# Designing a minibinder for a Clostridium head-tail connector protein

The target is a head-tail connector protein from Clostridium, and the sequence used here may represent one domain of it. The site is mostly helical, with a few loop residues, and mixes hydrophobic and charged side chains.

Target sequence: MDMLEKVKVMLGIEANKDALLTLLIEEAKEDALNYCNLDDYKDSLDSIVIKMVRFKYGKLGAEALSSQSYSGVSEAINVDYTPDIYKALNRFKRPARLL

Starting binder, 72 residues: SSERREEVRRDILRIIRRIERLIQKQQDTFQDYIRALAGGDDEKIIIAALRIRSIQKKIIRQLKRLREALEA

Predicted starting complex, target first:
């Protein structure tokens, strides 16, 4: 089962939001790789990425798309992940290389 | 050896070409953003903006990889 289908099942999303979810998944994977100093994505990160997508999707749905306001979208997009997500990512974090 | 130096140069060029492709995709996505603005479709505007940011993050990571390859 690919990540998009896992996210849709885990979040109970039946609406046609595939484009948005695909973008949130891609961004969450990139954020995880950057935080962990990894070059390549590992499937062991999947559960954390799903939590990251759930968090961002919830903020966008509750504030941005419902408000119909660009200001609300900007705020929702810029909300950082929660501390528990970073704690989970720490298990995969490698030391930063020279820059 | 000259073979090893050539392999390193090929790896660097591969990273550079990937960056160039990402920049082209970002330019293409910017056109999607402009079209969404012209159409007044807020959801498409949001999607294009998120895609632009995602591509930017990918470019930044490839630049980090390039710096590391040059300093190794």
């Amino acid at each position: 089962m690919d990540m998009l289908e896992k996210v849709k099942v885990m979040l109970g999303i039946e609406a046609n939001k595939d484009a948005l979810l695909t973008l949130l998944i891609e961004e969450a994977k990139e954020d995880a790789l950057n935080y962990c100093n990894l070059d390549d994505y590992k499937d062991s990160l999947d559960s954390i990425v799903i939590k990251m997508v759930r968090f961002k999707y919830g903020k966008l749905g509750a504030e941005a798309l419902s408000s119909q306001s660009y200001s609300g979208v900007s705020e929702a997009i810029n909300v950082d992940y929660t501390p528990d997500i970073y704690k989970a990512l720490n298990r995969f974090k490698r030391p930063a290389r020279l820059l | 050896s000259s073979e090893r130096r050539e392999e390193v140069r090929r790896d660097i060029l591969r990273i550079i070409r990937r960056i160039e492709r990402l920049i082209q995709k970002q330019q293409d996505t910017f056109q999607d953003y402009i079209r969404a603005l012209a159409g007044g479709d807020d959801e498409k505007i949001i999607i294009a903006a998120l895609r632009i940011r995602s591509i930017q993050k990918k470019i930044i990571r490839q630049l980090k990889r390039l710096r590391e390859a040059l300093e190794a």

All structures and binding outcomes here come from computer prediction, not from measurement. Each step mutates the template, meaning the best design so far, and is compared with it. Mutations are always in the binder and lie on its second helix unless noted.

## Step 1: L50K+K64R

Binder L50 rests against target I77, and K64 hydrogen-bonds to target N37. After L50K+K64R, how well does this binder bind?

Probably less well than before, so the template stays. The model cannot place the variant with confidence. A charge beside hydrophobic I77 is a plausible cause, though K64R may contribute.

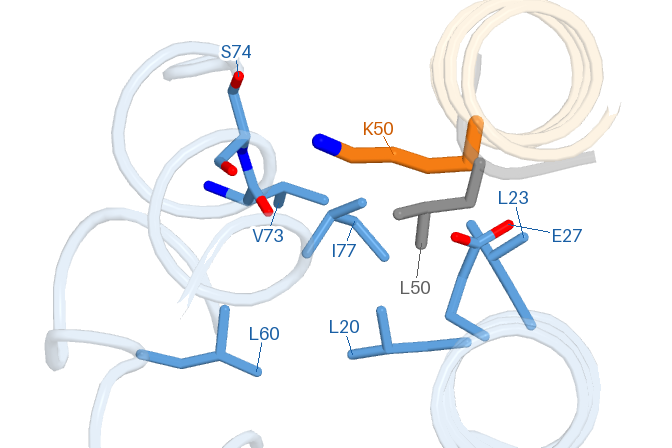
L50K near target L23, V73 and I77, with the old side chain gray, the new one orange and target residues blue. Here and below, any dashes link polar atoms that lie close in one sampled model; the text goes by what most predictions agree on, which may be fewer bonds.

## Step 2: K58G

Binder K58 lies against target E30. What verdict would you give K58G?

Unfavourable: predicted binding goes down, and the mutation is dropped. No reliable pose emerges. Glycine offers E30 no side chain and tends to destabilize helices, either of which could explain the loss.

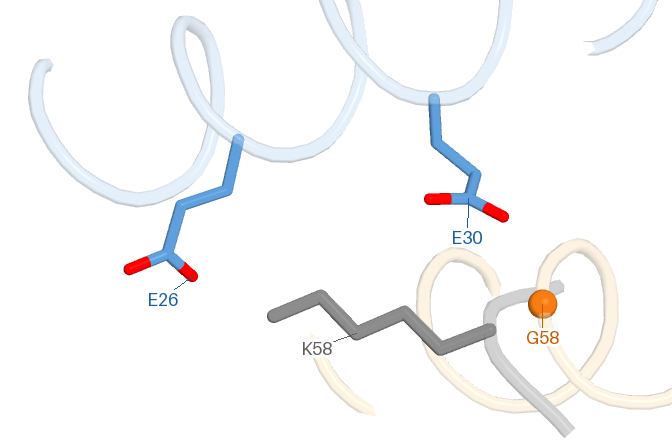
K58G beside target E26 and E30.

## Step 3: I47A

Binder I47 sits against target L23. How does I47A change binding?

It is predicted to erode binding, and the template stands. The binder's position becomes uncertain. Alanine is probably too short to maintain the hydrophobic contact with L23.

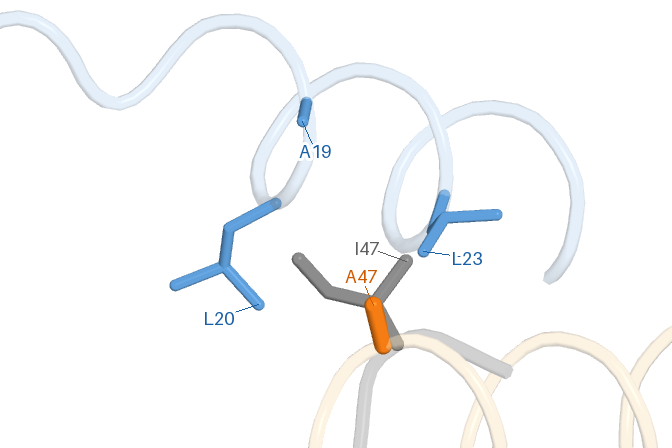
I47A with target A19, L20 and L23.

## Step 4: I46F+I47L+K58M

Binder I46 contacts target V73, I47 meets target L23, and K58 meets target E30. Suppose I46F+I47L+K58M were introduced: what would happen to binding?

It would probably weaken, so the set is not kept. No dependable pose is found. Removing the positive charge beside E30 may hurt, but this step cannot separate the three mutations.

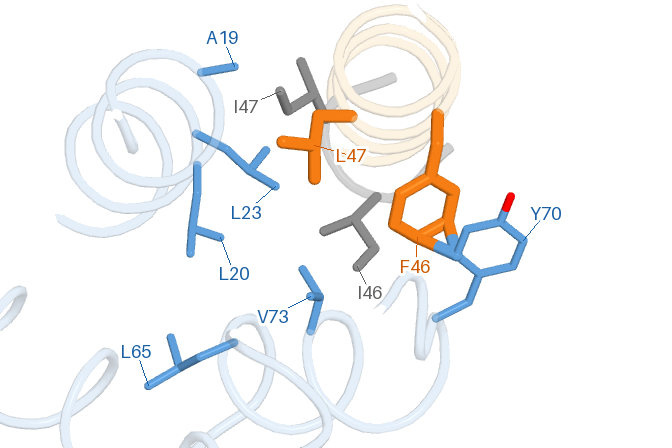
I47L and I46F with target L20, L23, Y70 and V73.

## Step 5: S54L

Binder S54 only grazes target E26 and E27. Is there any binding penalty from S54L?

None; the model predicts a large bonus, and this becomes the template. L54 nestles against target E26, E27 and E30. Binder K58 and R65 gain salt bridges to target E30 and D39, while binder E43 loses its bridge to target K17.

Glutamates have nonpolar stems beneath their charged tips, and leucine probably covers those stems as serine cannot. It also favours a helix.

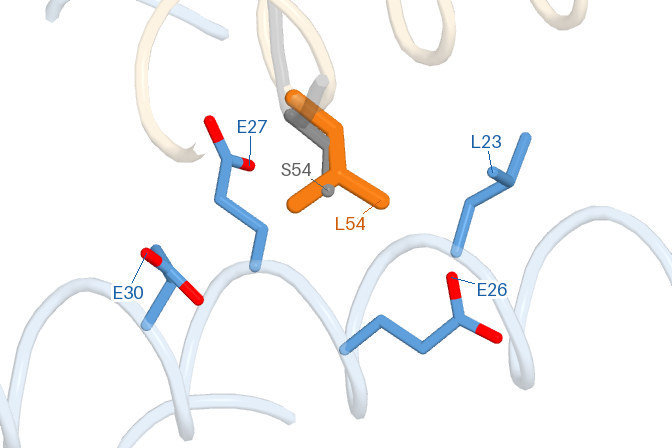
S54L with target L23, E26, E27 and E30.

## Step 6: D42L+K57Y+K58Y

Binder D42 brushes target Q68. K57 forms salt bridges with target E27 and D31, and K58 with target E30. How well does the binder bind after D42L+K57Y+K58Y?

Probably far less well, and the template is unchanged. The variant has no trustworthy pose. Replacing both lysines with bulky, neutral rings likely leaves this acidic stretch short of charge partners.

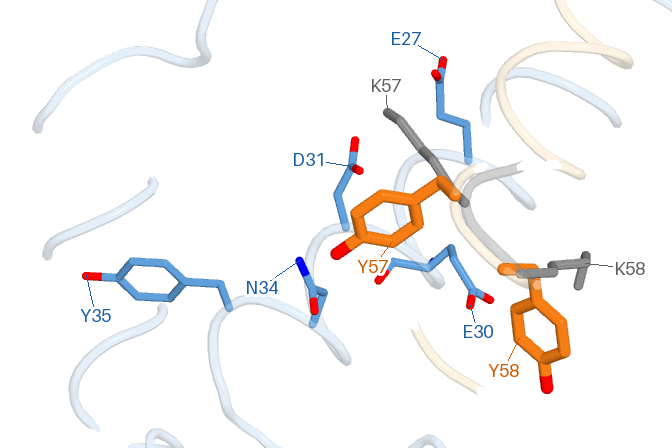
K57Y and K58Y overlaid on the template's pose, near target E27, E30 and D31.

## Step 7: D42E+R53Q

Binder D42 has only its light contact with target Q68. R53 forms a salt bridge with target E27, lies against I77, and hydrogen-bonds to the I77 backbone and N78, though it sits near the like charge of target K56. What is your verdict on D42E+R53Q?

Strongly unfavourable: predicted binding falls sharply, and the pair is discarded. The model settles on no clear placement. Glutamine lacks arginine's charge and reach, making R53Q the likelier cause.

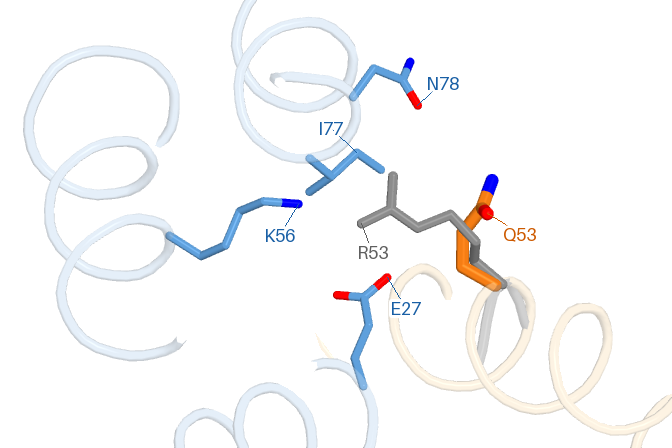
R53Q overlaid on the template's pose, with target E27, K56, I77 and N78.

## Step 8: R53Y+R61Q

Binder R53 links target E27, I77 and N78. R61 lies on target E30 and L33, with a salt bridge to E30 and a hydrogen bond to the D39 backbone. How does R53Y+R61Q change binding?

It erodes predicted binding severely, so the template stays. The binder adopts another pose, where Y53 hydrogen-bonds to target N78 and Q61 hardly reaches target N34. Losing both arginines' salt bridges probably unseats the helix.

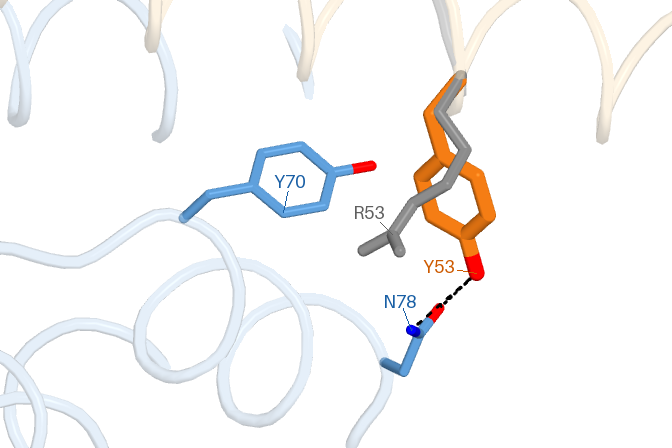
R53Y with target Y70 and N78, the old binder overlaid on the new pose.

## Step 9: R65K+E68V

Binder R65 forms a salt bridge with target D39, while E68 skims target R97. What would happen to binding with R65K+E68V?

Probably little change at all, and the template is retained. K65 makes only faint contact with D39, V68 settles against R97, and binder R53 loses its hydrogen bond to the target I77 backbone. The new packing may offset these losses, and lysine still supplies a positive charge.

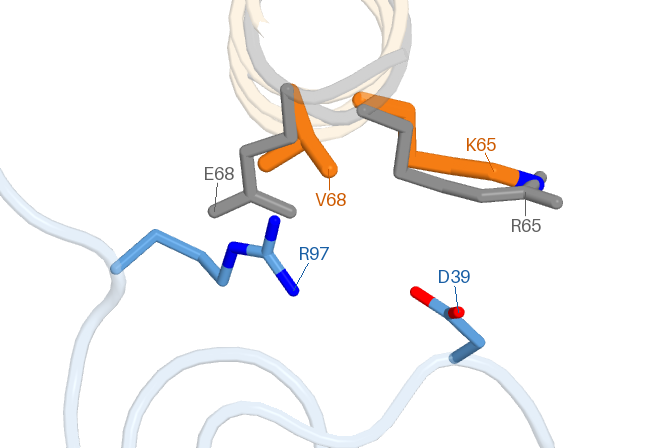
E68V and R65K with target D39 and R97.

## Step 10: Y33F+R53H

Binder Y33, on the first helix, is in marginal contact with target Y70. R53 spans target E27, I77 and N78. Does Y33F+R53H carry a binding penalty?

Yes, a large predicted penalty, so neither mutation is kept. No convincing pose remains. Histidine, shorter and mostly uncharged, probably cannot stand in for arginine. Every R53 replacement so far has fared badly, although each came with another mutation.

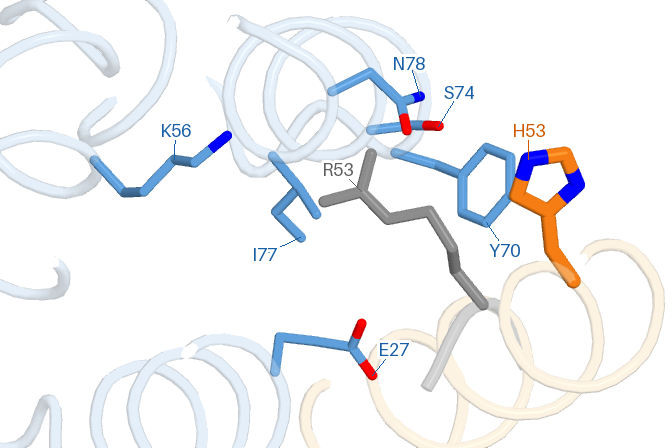
R53H with target E27, K56, I77 and N78.

## Step 11: L50Q+K58H+R61Q

Binder L50 contacts target I77, and both K58 and R61 form salt bridges with target E30. R61 also reaches target L33 and the D39 backbone. After L50Q+K58H+R61Q, how well does this binder bind?

Probably about as well as before, and the template stays. In a different pose, Q50 brushes target L23, Y70 and S74, and Q61 has no lasting contact. H58 lies against target E27 and E30 and hydrogen-bonds to E27. The new arrangement may compensate for the lost bridges, so it says little about these residues in the template's pose.

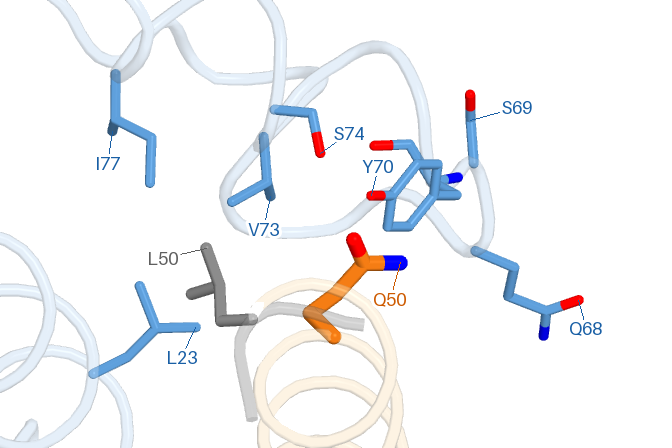
L50Q with target L23, Y70, S74 and I77.

## Step 12: I47L+E68R

Binder I47 rests on target L23, and E68 just reaches target R97. What verdict would you give I47L+E68R?

Favourable: predicted binding goes up, and both mutations join the template. L47 spreads across target A19, L20 and L23, while R68 forms a salt bridge with target D39. Binder K64 shifts its hydrogen bond from target N37 to N34.

Leucine's shape seems to suit the hydrophobic patch, and reversing the charge at binder position 68 gives D39 another partner. Either or both could account for the gain.

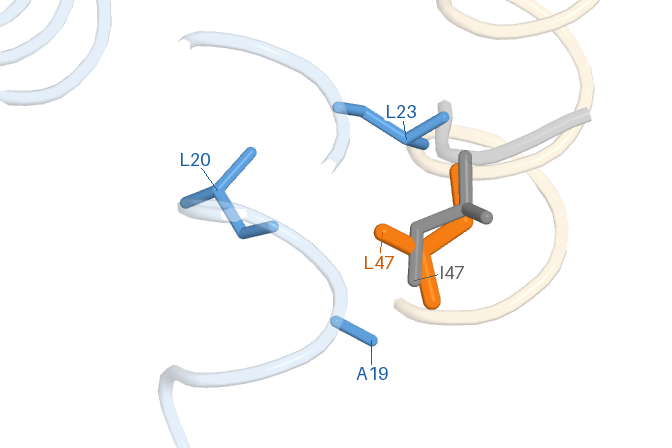
I47L with target A19, L20 and L23.

## Step 13: I46F+A49N+L50F

Binder I46 now only grazes target V73, A49 has no regular contact, and L50 lies against target I77. How does I46F+A49N+L50F change binding?

It boosts predicted binding, and all three mutations are carried forward. F46 fits against target L20, Y70, V73, S74 and I77, and F50 against target L23, L24, E27 and I77. N49 merely brushes target S74. Binder R53 no longer sits close to target K56, and binder K57 stops packing against target E27.

The rings probably fill the hydrophobic surface between target helices more fully, though no mutation is isolated. I46F and I47L also appeared in step 4, so a losing combination need not rule out its members.

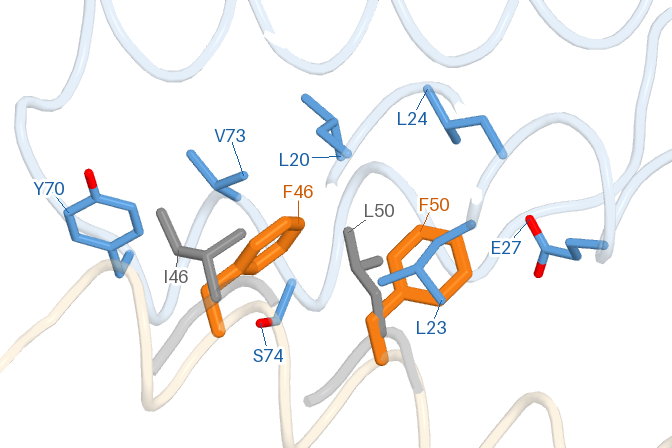
L50F and I46F with target L20, L23, L24, Y70 and V73.

## Step 14: Y33F+K58M+R65I

Binder Y33 now makes no consistent contact, while K58 and R65 form salt bridges with target E30 and D39. Suppose Y33F+K58M+R65I were introduced: what would binding do?

It would probably weaken, so the template stands. M58 and I65 still lie against E30 and D39, but both bridges vanish. F33 stays clear of the target, and binder F46 loses contact with target S74. Packing alone apparently does not replace the charge pairing.

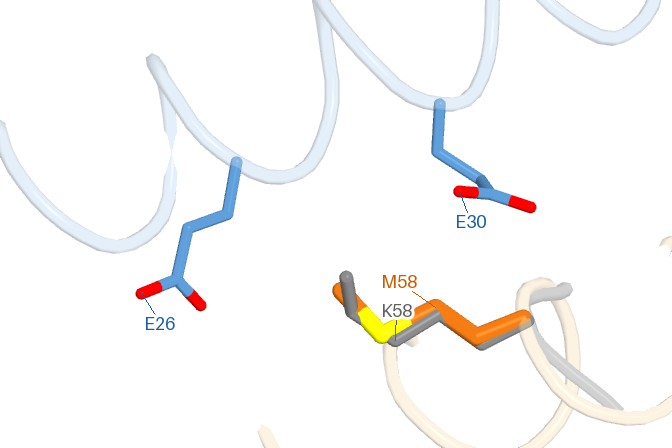
K58M beside target E26 and E30.

## Step 15: R65I

Binder R65 lies against target D39 and pairs with its charge. Any binding penalty from R65I alone?

Yes, a large one in the model, and the mutation is dropped. The pose becomes uncertain. D39 seems to favour a positive neighbour, consistent with the tolerated lysine in step 9. The contacts do not explain why R65I costs more alone than in step 14.

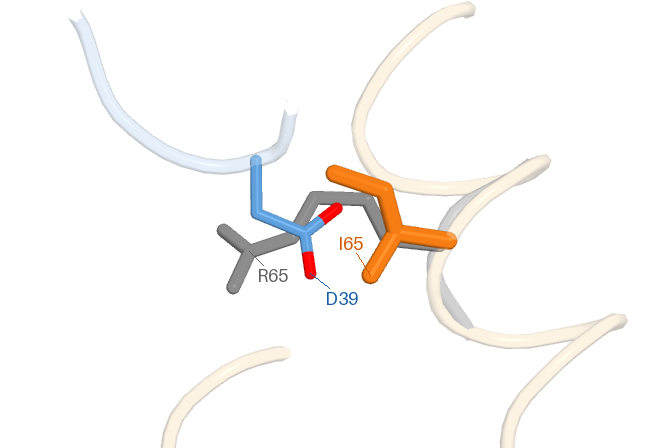
R65I overlaid on the template's pose, beside target D39.

## Step 16: F46Y+L54N

Binder F46 contacts target L20, Y70, V73, S74 and I77, and L54 covers target E26 and E27. After F46Y+L54N, how well does this binder bind?

Probably much less well, so the template stays. Y46 keeps L20 and V73 and reaches target L65, but gives up Y70, S74 and I77. N54 hydrogen-bonds to the target L23 backbone and keeps E27, but loses E26.

Binder I45 gains contact with target Y70, and binder R53 with target S74 and I77, while binder R61 loses a hydrogen bond to the target L38 backbone. Both mutations add polarity where nonpolar packing seems preferred, and either could be responsible.

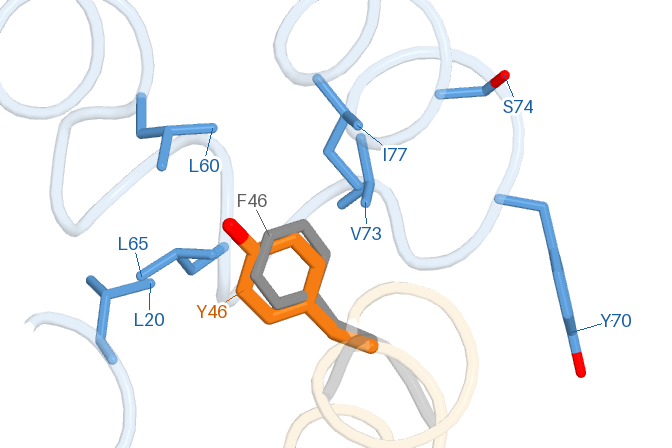
F46Y with target L20, L65, Y70, V73 and I77.

## Step 17: D11R+Q26L+R51K

Binder D11 and Q26, on the first helix, have no persistent contacts, and R51 rests on target L23. What is your verdict on D11R+Q26L+R51K?

Neutral: predicted binding is flat, and the set is not adopted. K51 keeps the L23 contact, and L26 stays off the target. R11 forms a salt bridge with target D39, which may add little because binder R65 and R68 already pair with it.

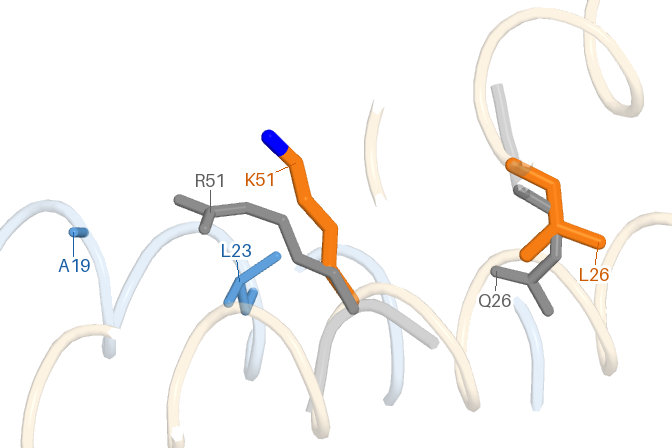
R51K and Q26L, with target A19 and L23.

## Step 18: K44A

Binder K44 makes no sustained contact with the target. How does K44A change binding?

It leaves predicted binding as is, and the template stays. A44 also remains off the target, so there is probably little to gain or lose here.

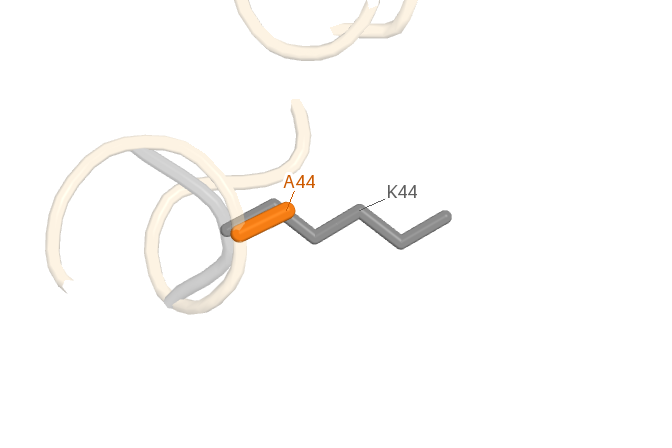
K44A, with no target residue close enough to draw.

## The best design

The best design is the template from step 13, carrying I46F+I47L+A49N+L50F+S54L+E68R. It is predicted to bind far better than the starting binder, with a confidently modelled interface.

Final sequence: SSERREEVRRDILRIIRRIERLIQKQQDTFQDYIRALAGGDDEKIFLANFRIRLIQKKIIRQLKRLRRALEA

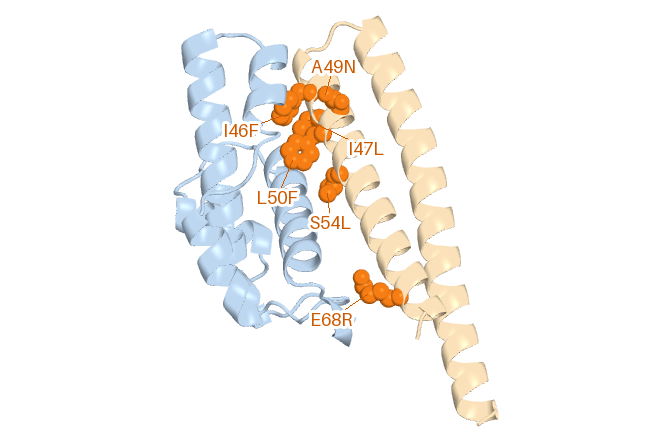
The final complex, with the target pale blue, the binder pale orange and side chains that differ from the start as orange spheres.

## What this target wants from a binder

The predictions favour a helix that is hydrophobic at one end of the interface and positively charged at the other. Binder F46, L47 and F50 supply large nonpolar side chains to the surface around target L20, L23, V73 and I77. In the middle, binder L54 covers target E26 and E27, and is the only improvement traced to a single mutation.

Further along, the predictions favour long, positive side chains: binder K57 for target E27 and D31, K58 and R61 for target E30, and R65 and R68 for target D39. Arginine also looks safest at binder position 53, although it is not among the final model's steady contacts. Binder positions 44 and 51 appear more forgiving, tolerating alanine and lysine respectively.

On their own, alanine at binder position 47, glycine at 58 and isoleucine at 65 are each predicted to weaken binding. With less certainty, the predictions also argue against a charge at 50, polar groups at 46 and 54, and stripping away the positive charges that face the target's acidic stretch.